Mutating a minibinder against a nuclear transport factor 2 family protein

The target was a nuclear transport factor 2 family protein from Betaproteobacteria.

Target sequence: MSTIEAAVDDLLNNRQLTAAEALDRHFGPTFRQRTNGSWDDRAAVLARAIQLRDVVEHATITVLDELAVGDRYAERHLIDLRHRDGTRTVQEVYLFAERDADGRFTRIEETAVVWRD

Starting minibinder sequence: SERWREPLTAAEAVAFIRALAPLFGLSNAEADYHAAQLREKRGGGSPEALAGMTRAEARREFYRFLRRDKDIDPEDFR

Backbone model:
């Protein structure tokens, strides 16, 4: 069963996988994601992940809250993003997700608050 | 790194700007608005106006967009 933390780790931190391999591991064939009000299909999510690997040096997730009922999942987490240019950003992310029978994500809807110093 | 100074195609520059947007809480629509502003600035709105930008340039312009459009005073982060 995929977790948000494992998916992010493989997409952004695990350089032994391509972005496509990381996506295939954690995301089903019908996957769609809504981020800050905009939907992206699976191909768009892959394209974004490819570009983010050039921006993000390392991403660390700390789960703050989570709930699960059947295939439905909800999580609040902090994601600490160390950028390749030395910049560091932290976001508080709220998401609702759904998994298929294989435990891969079929849908994520998320929004984030960017933390400030 | 060499990738940060490599010239991007216009499509790649847009894709890179869209990848940056959620890192700062912005939508695809906001990213596209910024890209349109850059096109006007660089080449009168031409679809190819962003061709040749590097990732370093695109990121710098994105930070300027964040500061300009948010009416952000650096002291507000203290």
């Amino acid at each position: 069963m995929s977790t948000i933390e494992a998916a992010v780790d493989d997409l952004l931190n695990n350089r032994q996988l391509t972005a496509a391999e990381a996506l295939d591991r954690h995301f089903g064939p019908t996957f769609r994601q809504r981020t800050n009000g905009s939907w992206d299909d699976r191909a768009a999510v892959l394209a974004r992940a490819i570009q983010l690997r050039d921006v993000v040096e390392h991403a660390t997730i700390t789960v703050l809250d989570e709930l699960a009922v059947g295939d439905r999942y909800a999580e609040r987490h902090l994601i600490d993003l160390r950028h390749r240019d030395g910049t560091r950003t932290v976001q508080e992310v709220y998401l609702f997700a759904e998994r298929d029978a294989d435990g891969r994500f079929t849908r994520i809807e998320e929004t984030a608050v960017v933390w400030r110093d | 790194s060499e990738r940060w100074r490599e010239p991007l195609t216009a499509a790649e520059a847009v894709a890179f700007i869209r990848a940056l947007a959620p890192l700062f809480g912005l939508s695809n629509a906001e990213a596209d608005y910024h890209a349109a502003q850059l096109r006007e600035k660089r080449g009168g709105g031409s679809p190819e106006a962003l061709a040749g930008m590097t990732r370093a340039e695109a990121r710098r312009e994105f930070y300027r967009f964040l500061r300009r459009d948010k009416d952000i005073d650096p002291e507000d982060f203290r």

All structures and effects on binding described here were computed, not measured.

The first mutant, A15D, ranked worse than the starting design, which remained the running best. Ala15, in the binder's first helix, had only grazed the target's Gln51. With aspartate there, the complex could not be modelled reliably, a result that so faint a contact did not explain.

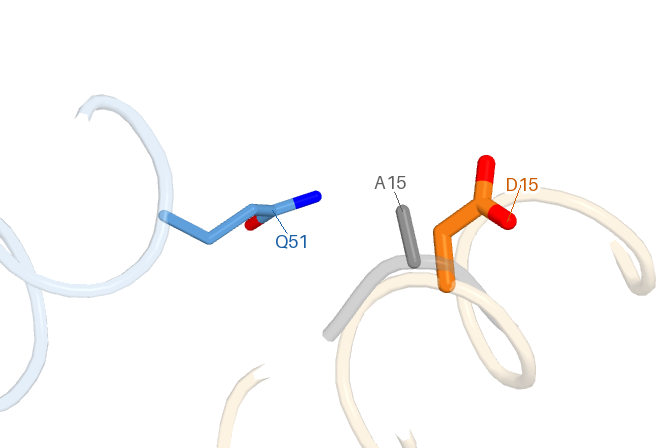
A15D is shown near Gln51, with the old side chain in gray, the new one in orange and target residues in blue. Each close-up shows one of several predicted models, with close polar atoms joined by dashes; a bond that most other predictions lack is treated as absent in the text.

R3K+F16M+L23F was predicted to be deleterious and was dropped. On the binder, Arg3 had formed a salt bridge with the target's Asp54, Phe16 had rested on its Val55, and Leu23 had packed against its Leu52 while making a backbone hydrogen bond to its Gln91. The mutations preserved charge or hydrophobicity but altered shape, and no dependable binding geometry emerged. Any of them could have been responsible.

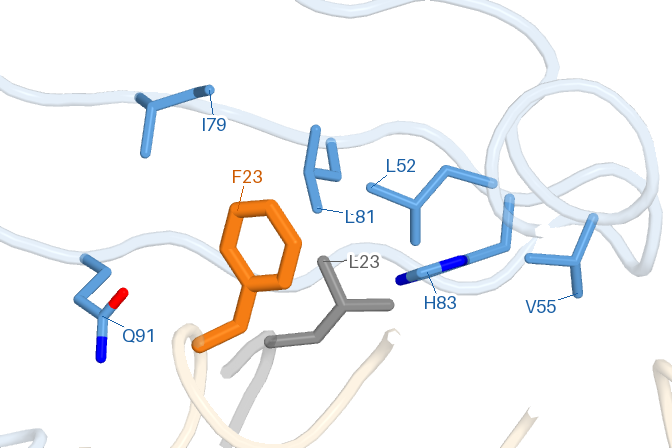
L23F is shown among the target's Leu52, Val55, Ile79, Leu81, His83 and Gln91.

F16Q+L23I+Y63T+F77Y also ranked worse, and the starting design stood. The binder's Tyr63 had only brushed the target's Asp85 and Thr87, and its Phe77 had no lasting contact. The mutations at 16 and 23 seemed likelier causes, since they put a polar amide by the target's Val55 and a beta-branched side chain by its Leu52, but the mutant's placement was too uncertain to tell.

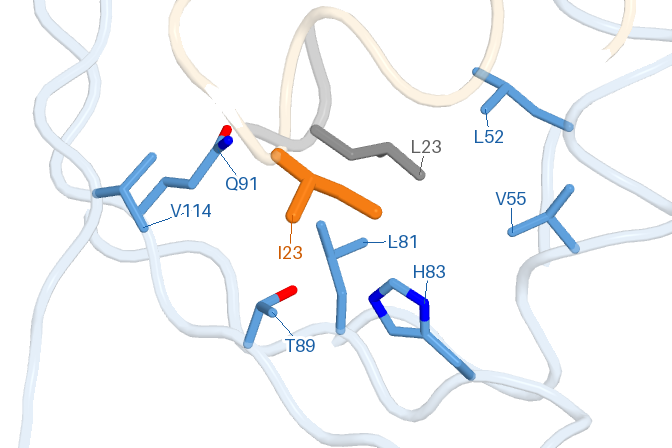
L23I, overlaid on the earlier pose, is shown with the target's Leu52, Val55, Leu81, His83 and Gln91.

N28A was predicted to be damaging and was discarded. Asn28, in the binder's second helix, had hydrogen-bonded to the target's Asp40 and Arg48 and lain against its Ser38, which it also bonded through the backbone. A methyl group cannot make side-chain hydrogen bonds, so the loss of a well-defined complex suggested that this site needed a polar partner.

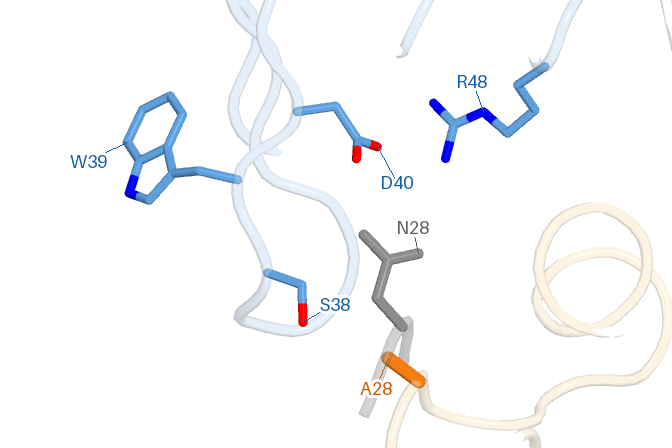
N28A is shown with the target's Ser38, Trp39, Asp40 and Arg48.

F77L was predicted to be neutral and was not adopted. Neither phenylalanine nor leucine at this binder loop position touched the target consistently. The binder's Phe24 gained packing against the target's Thr89, with no evident benefit.

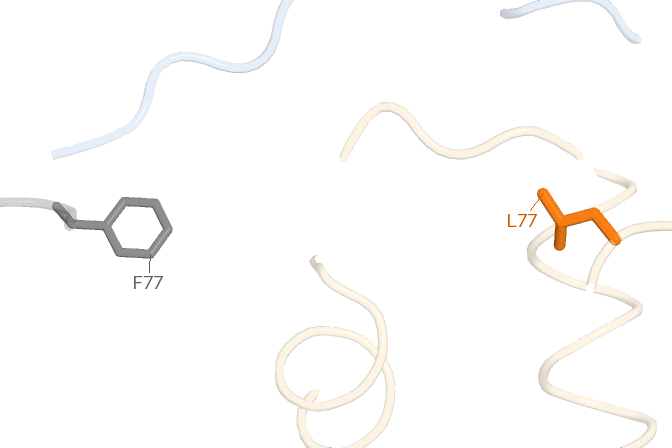
F77L is shown with the old binder overlaid on the new pose and no target residue close enough to draw.

R18Y ranked worse than the running best and was set aside. Arg18, in the binder's first helix, had made only glancing contact with the target's Arg48. Although tyrosine removed a positive charge near another, it left the binder without a reliable placement, for reasons the contacts did not reveal.

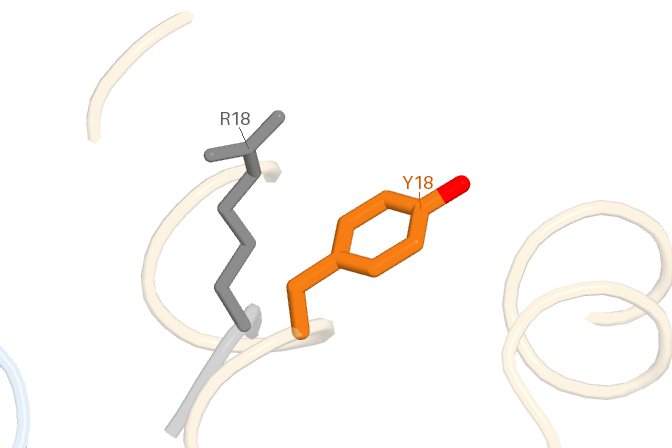
R18Y is shown with no target residue close enough to draw.

F77W was predicted to be tolerated, with no real gain, so the running best was unchanged. Tryptophan found no stable partner on the target, and the binder's Phe24 again settled against the target's Thr89. Side-chain size at 77 apparently mattered little while this loop was not engaged.

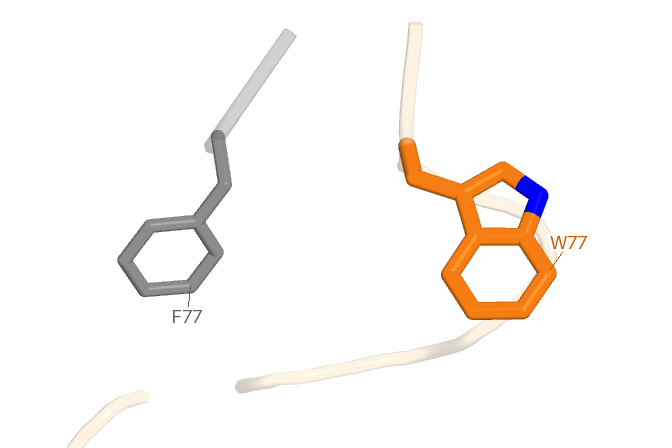
F77W is shown with the old binder overlaid on the new pose and no target residue in range.

The mutant L20V+F24L+R55L+F77L was predicted to be deleterious and was not kept. The binder's Leu20 had packed against the target's Val55, and its Phe24 had lightly touched the target's His83, Thr89, Gln91 and Val114. Arg55, in the binder's third helix, had formed a salt bridge with the target's Asp54, which leucine cannot do. F77L had been neutral alone, so the poorly defined complex probably arose from the lost charge, the smaller side chains at 20 and 24, or both.

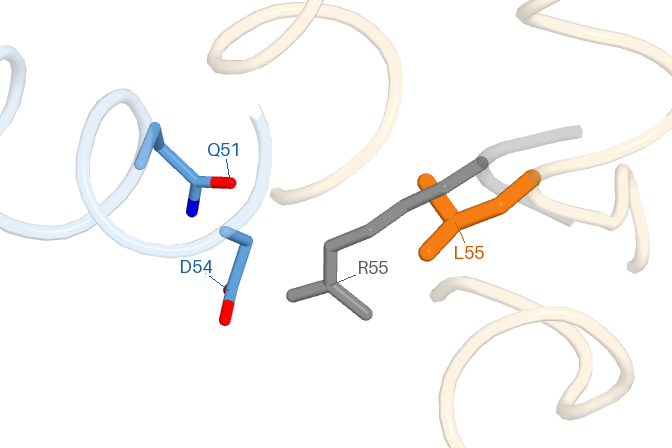
R55L, overlaid on the earlier pose, is shown with the target's Gln51 and Asp54.

D71G was predicted to be strongly beneficial and became the running best. Neither aspartate nor glycine at this binder loop position held a contact with the target. Further along the chain, however, the binder's Phe77 now packed against the target's Thr89 and Val114 and made a backbone-to-backbone hydrogen bond with its Arg88, while the binder's Asn28 lost its backbone bond to the target's Ser38. Glycine can adopt backbone angles that other residues disfavor, and it may have let the binder's tail lie along the target's strands.

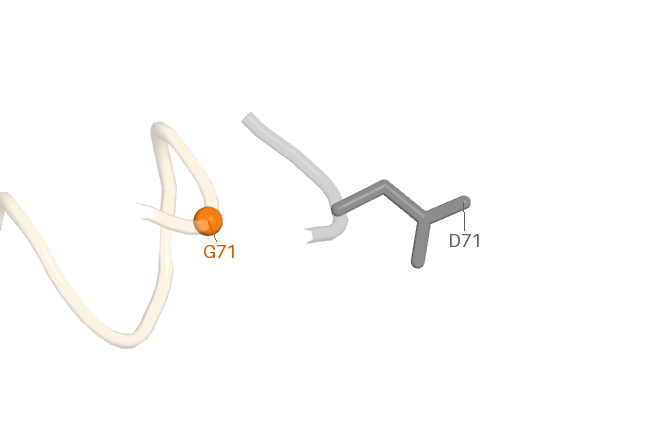
D71G is shown with no target residue close enough to draw.

In this new background, F16L+L23A+I72L+F77Q ranked far worse and was rejected. The binder's Phe16 had covered the target's Gln51 and Val55, and its Leu23 the target's Leu52 and His83. Its Ile72 had leaned on the target's Arg116, and its Phe77 on the target's Thr87, Thr89, Val114 and Arg116. No trustworthy complex was obtained. Removing nonpolar surface from helix and tail together was a plausible cause, though the mutations could not be judged separately.

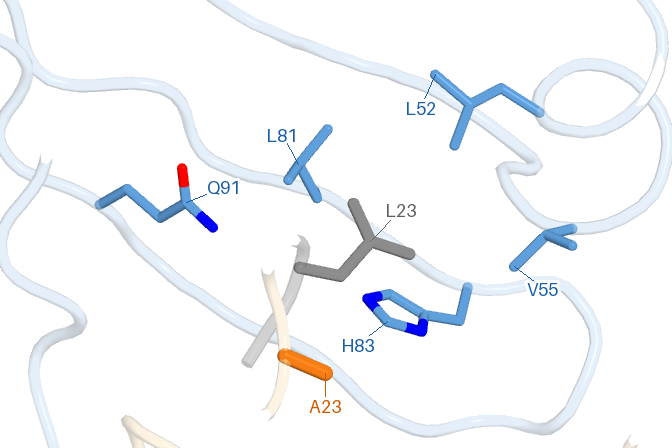
L23A, overlaid on the earlier pose, is shown with the target's Leu52, Val55, Leu81, His83 and Gln91.

L23F alone was predicted to be severely damaging, so the binder kept Leu23. Leucine had fitted against the target's Leu52 and His83, with its backbone bonded to the target's Gln91, whereas the phenylalanine mutant could not be placed with any certainty. The site probably selected for shape as well as hydrophobicity, and a rigid ring may have been too bulky for it.

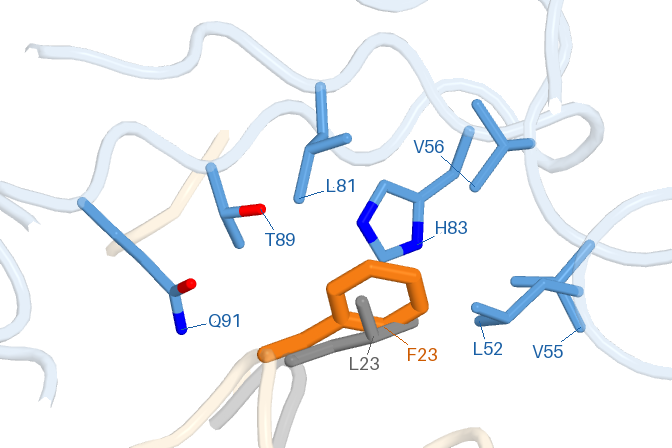
L23F is shown among the target's Leu52, Val55, Val56, Leu81, His83, Thr89 and Gln91.

N28D ranked far worse and was dropped. The binder's Asn28 had hydrogen-bonded to both Asp40 and Arg48 of the target. Aspartate made a salt bridge with that arginine but brought a negative charge close to Asp40, and the repulsion probably outweighed the gain. The binder's Arg18 also acquired a backbone hydrogen bond to the target's Arg48, with their like charges close together, and its Phe77 lost contact with the target's Val114.

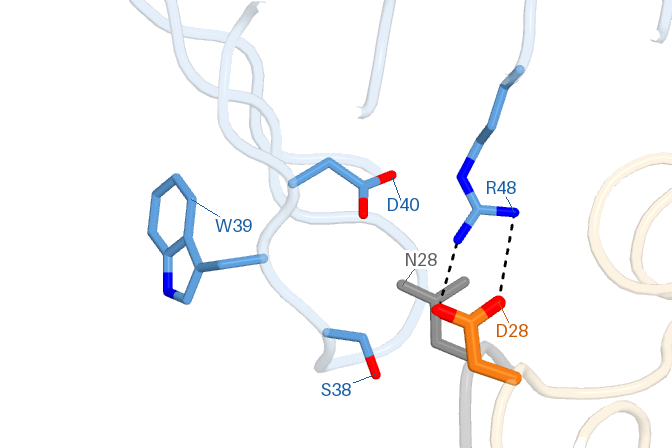
N28D is shown with the target's Ser38, Trp39, Asp40 and Arg48.

R55A was predicted to be highly deleterious and was not retained. The binder's Arg55 had hydrogen-bonded to the target's Gln51 and paired with its Asp54. Alanine could do neither, and the model no longer gave a credible complex. The long, positive side chain thus appeared to be an important anchor on the target's helix.

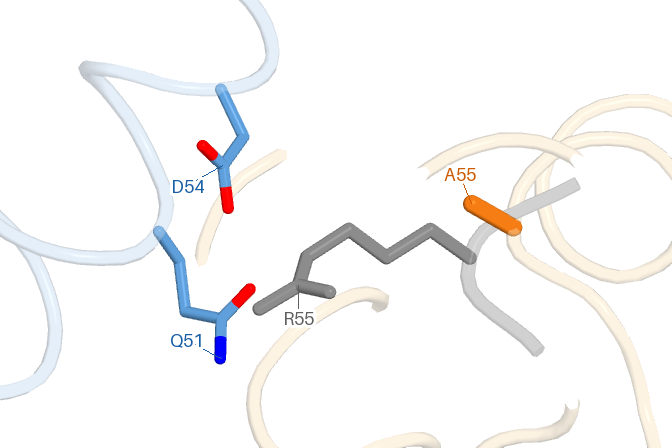
R55A is shown with the target's Gln51 and Asp54.

A15D, now made in the presence of Gly71, was predicted to be advantageous and joined the running best. Aspartate, like alanine before it, only skimmed the target's Ala47 and Gln51, so the contacts did not account for the gain. The same mutation had ranked worse in the starting design, a reminder that an effect seen in one background need not hold in another.

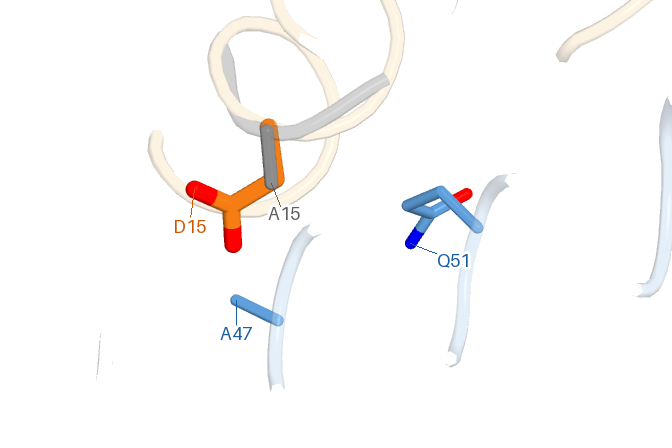
A15D is shown with the target's Ala47 and Gln51.

R5K+P22Y+N28S ranked better, and all three mutations were carried forward. Binder position 5 stayed clear of the target. Tyr22 kept the backbone hydrogen bond that proline had made to the target's Gln91 and added packing against its Arg48 and Leu52. Ser28 retained the hydrogen bond to the target's Asp40, though not the contacts with its Arg48 and Ser38.

Around these sites, the binder's Ala19 gained packing on the target's Gln51, and its Leu23 on the target's Val55 and Leu81. The binder's Trp4 let go of the target's Asp54, and its Phe24 of the target's Thr87. Fuller packing by the first helix may have explained the improvement, but no single mutation could be credited.

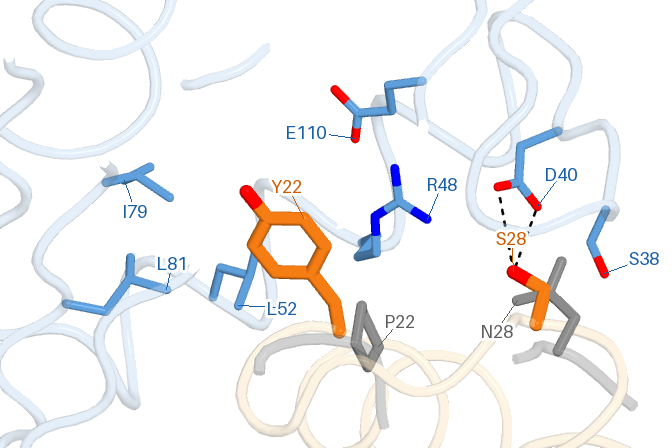
P22Y and N28S are shown with the target's Ser38, Asp40, Arg48, Leu52, Ile79, Leu81 and Glu110.

A29D was predicted to be very damaging, and the running best stayed as it was. Ala29, in the binder's second helix, had bonded to the target's Ser38 through its backbone, and aspartate did so through its side chain instead. Meanwhile the binder lost the hydrogen bond from its Ser28 to the target's Asp40, the bond from its Arg78 to the backbone of the target's Asp85, and the packing of its Arg3 on the target's Asp54. In this background, the new bond seemed to come at the cost of a poorer overall fit.

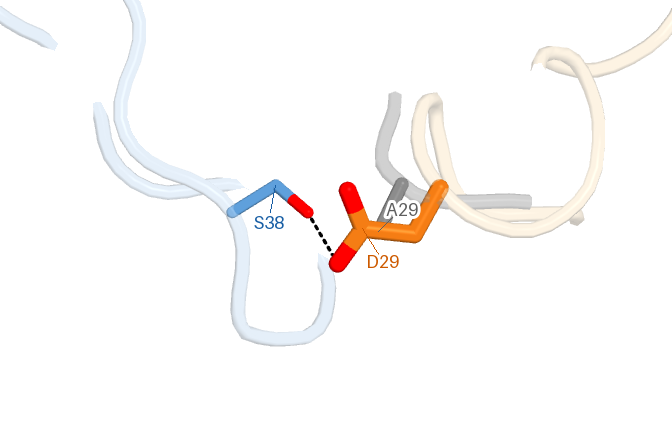
A29D is shown with the target's Ser38.

Y22I ranked worse, so tyrosine was retained. Isoleucine kept the backbone bond to the target's Gln91 and the packing on its Arg48, but touched its Thr35 in place of its Leu52. The binder's Phe24 regained the target's Thr87, while its Ser28 lost the bond to the target's Asp40. The longer aromatic side chain probably filled the space beside the target's Leu52 better.

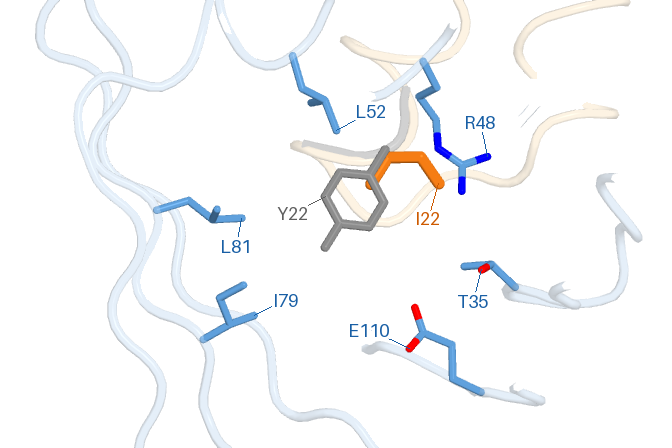
Y22I is shown with the target's Thr35, Arg48, Leu52, Ile79, Leu81 and Glu110.

D15N+F16Q+A19G+F77L was predicted to be strongly deleterious and was discarded. The binder's Asn15 packed on the target's Ala47 as aspartate had, but its Gln16 kept only the target's Gln51 and lost Val55. Gly19 merely grazed the target's Arg48 and Leu52, whereas alanine had sat against its Gln51 and Leu52. Leu77 held on to the target's Arg88 backbone and Arg116 but lost its Thr89 and Val114.

Added packing of the binder's Arg55 on the target's Asp54 did not compensate. The combined loss of nonpolar contact was the likely cause, although each mutation's share was unknown. F77L had been neutral earlier, but that was before the tail engaged the target.

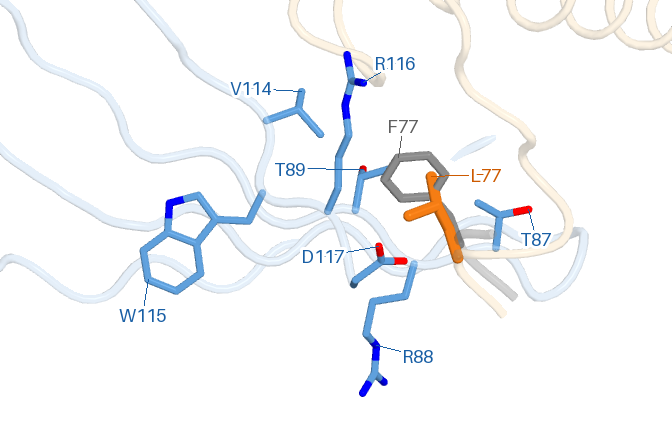
F77L is shown with the target's Thr87, Arg88, Thr89, Val114, Trp115, Arg116 and Asp117.

W4M+A11E+I17F+A29D was predicted to be beneficial and became the running best. The binder's Met4 only brushed the target's Asp54 and Val55, whereas tryptophan had packed on the valine. Binder positions 11 and 17 had no persistent target contact before or after. This time the binder's Asp29 bonded to the target's Ser38 through both backbone and side chain.

The binder's Ser27 also gained a hydrogen bond to that serine and its Phe24 packed on the target's Thr87, while its Tyr22 lost the target's Arg48 and its Leu23 the target's Val55. Since A29D alone had ranked far worse, the accompanying mutations presumably accommodated or offset it, but the contacts did not show how.

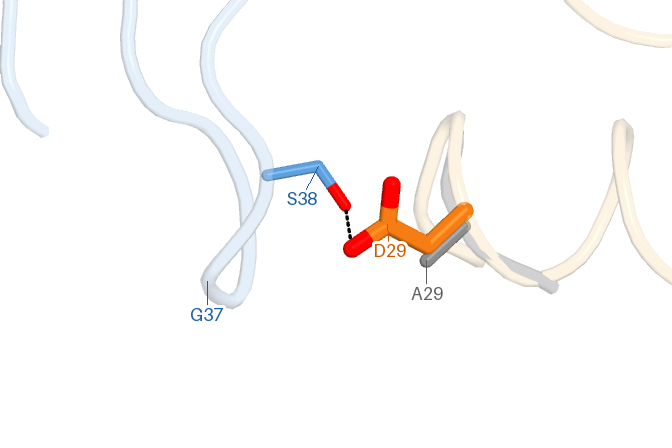
A29D is shown with the target's Gly37 and Ser38.

That mutant, W4M+R5K+A11E+A15D+I17F+P22Y+N28S+A29D+D71G relative to the start, was the best overall. It ranked far better than the starting design, and its interface was predicted with confidence.

Final minibinder sequence: SERMKEPLTAEEAVDFFRALAYLFGLSSDEADYHAAQLREKRGGGSPEALAGMTRAEARREFYRFLRRDKGIDPEDFR

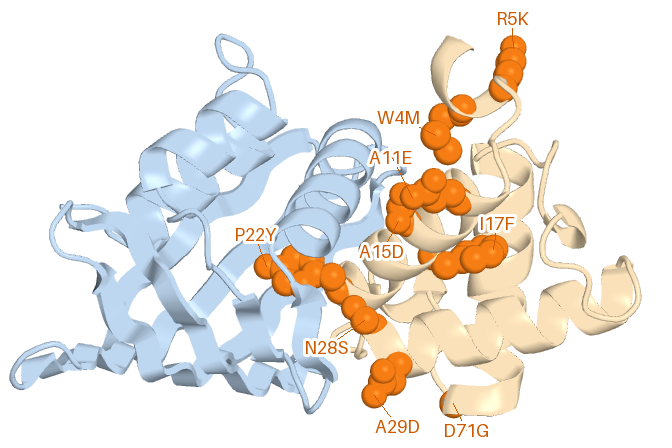
The whole final complex is shown with the target in pale blue, the binder in pale orange and side chains that differ from the start as orange spheres.

Taken together, the predictions favored a binder whose first helix laid well-fitted, largely nonpolar side chains against the target. Phe16 covered the target's Gln51 and Val55, Ala19 its Gln51 and Leu52, and Tyr22 its Leu52. Leu23 nestled among the target's Leu52, Val56, Leu81 and His83, and Phe24 lay on its His83, Thr87 and Thr89. The backbone at binder positions 22 and 23 bonded to the target's Gln91.

Around this core, the models favored arginines at binder positions 3 and 55 facing the target's Asp54, and at 59 facing its Asp85, although only Arg55 was tested alone. They preferred an uncharged hydrogen-bonding residue, serine or asparagine, at binder position 28 beside the target's Asp40. Glycine at binder position 71 appeared to let Phe77 reach the target's Arg88 backbone, Thr89 and Val114.

The predictions disfavored phenylalanine at binder position 23, isoleucine in place of Tyr22, alanine or a negative charge at 28, and removal of the Arg55 side chain. Combinations that trimmed nonpolar surface at 16, 19, 23 or the engaged 77 also ranked poorly. Aspartate at 15 or 29 was favored only in certain backgrounds and had to be judged together with the rest of the sequence.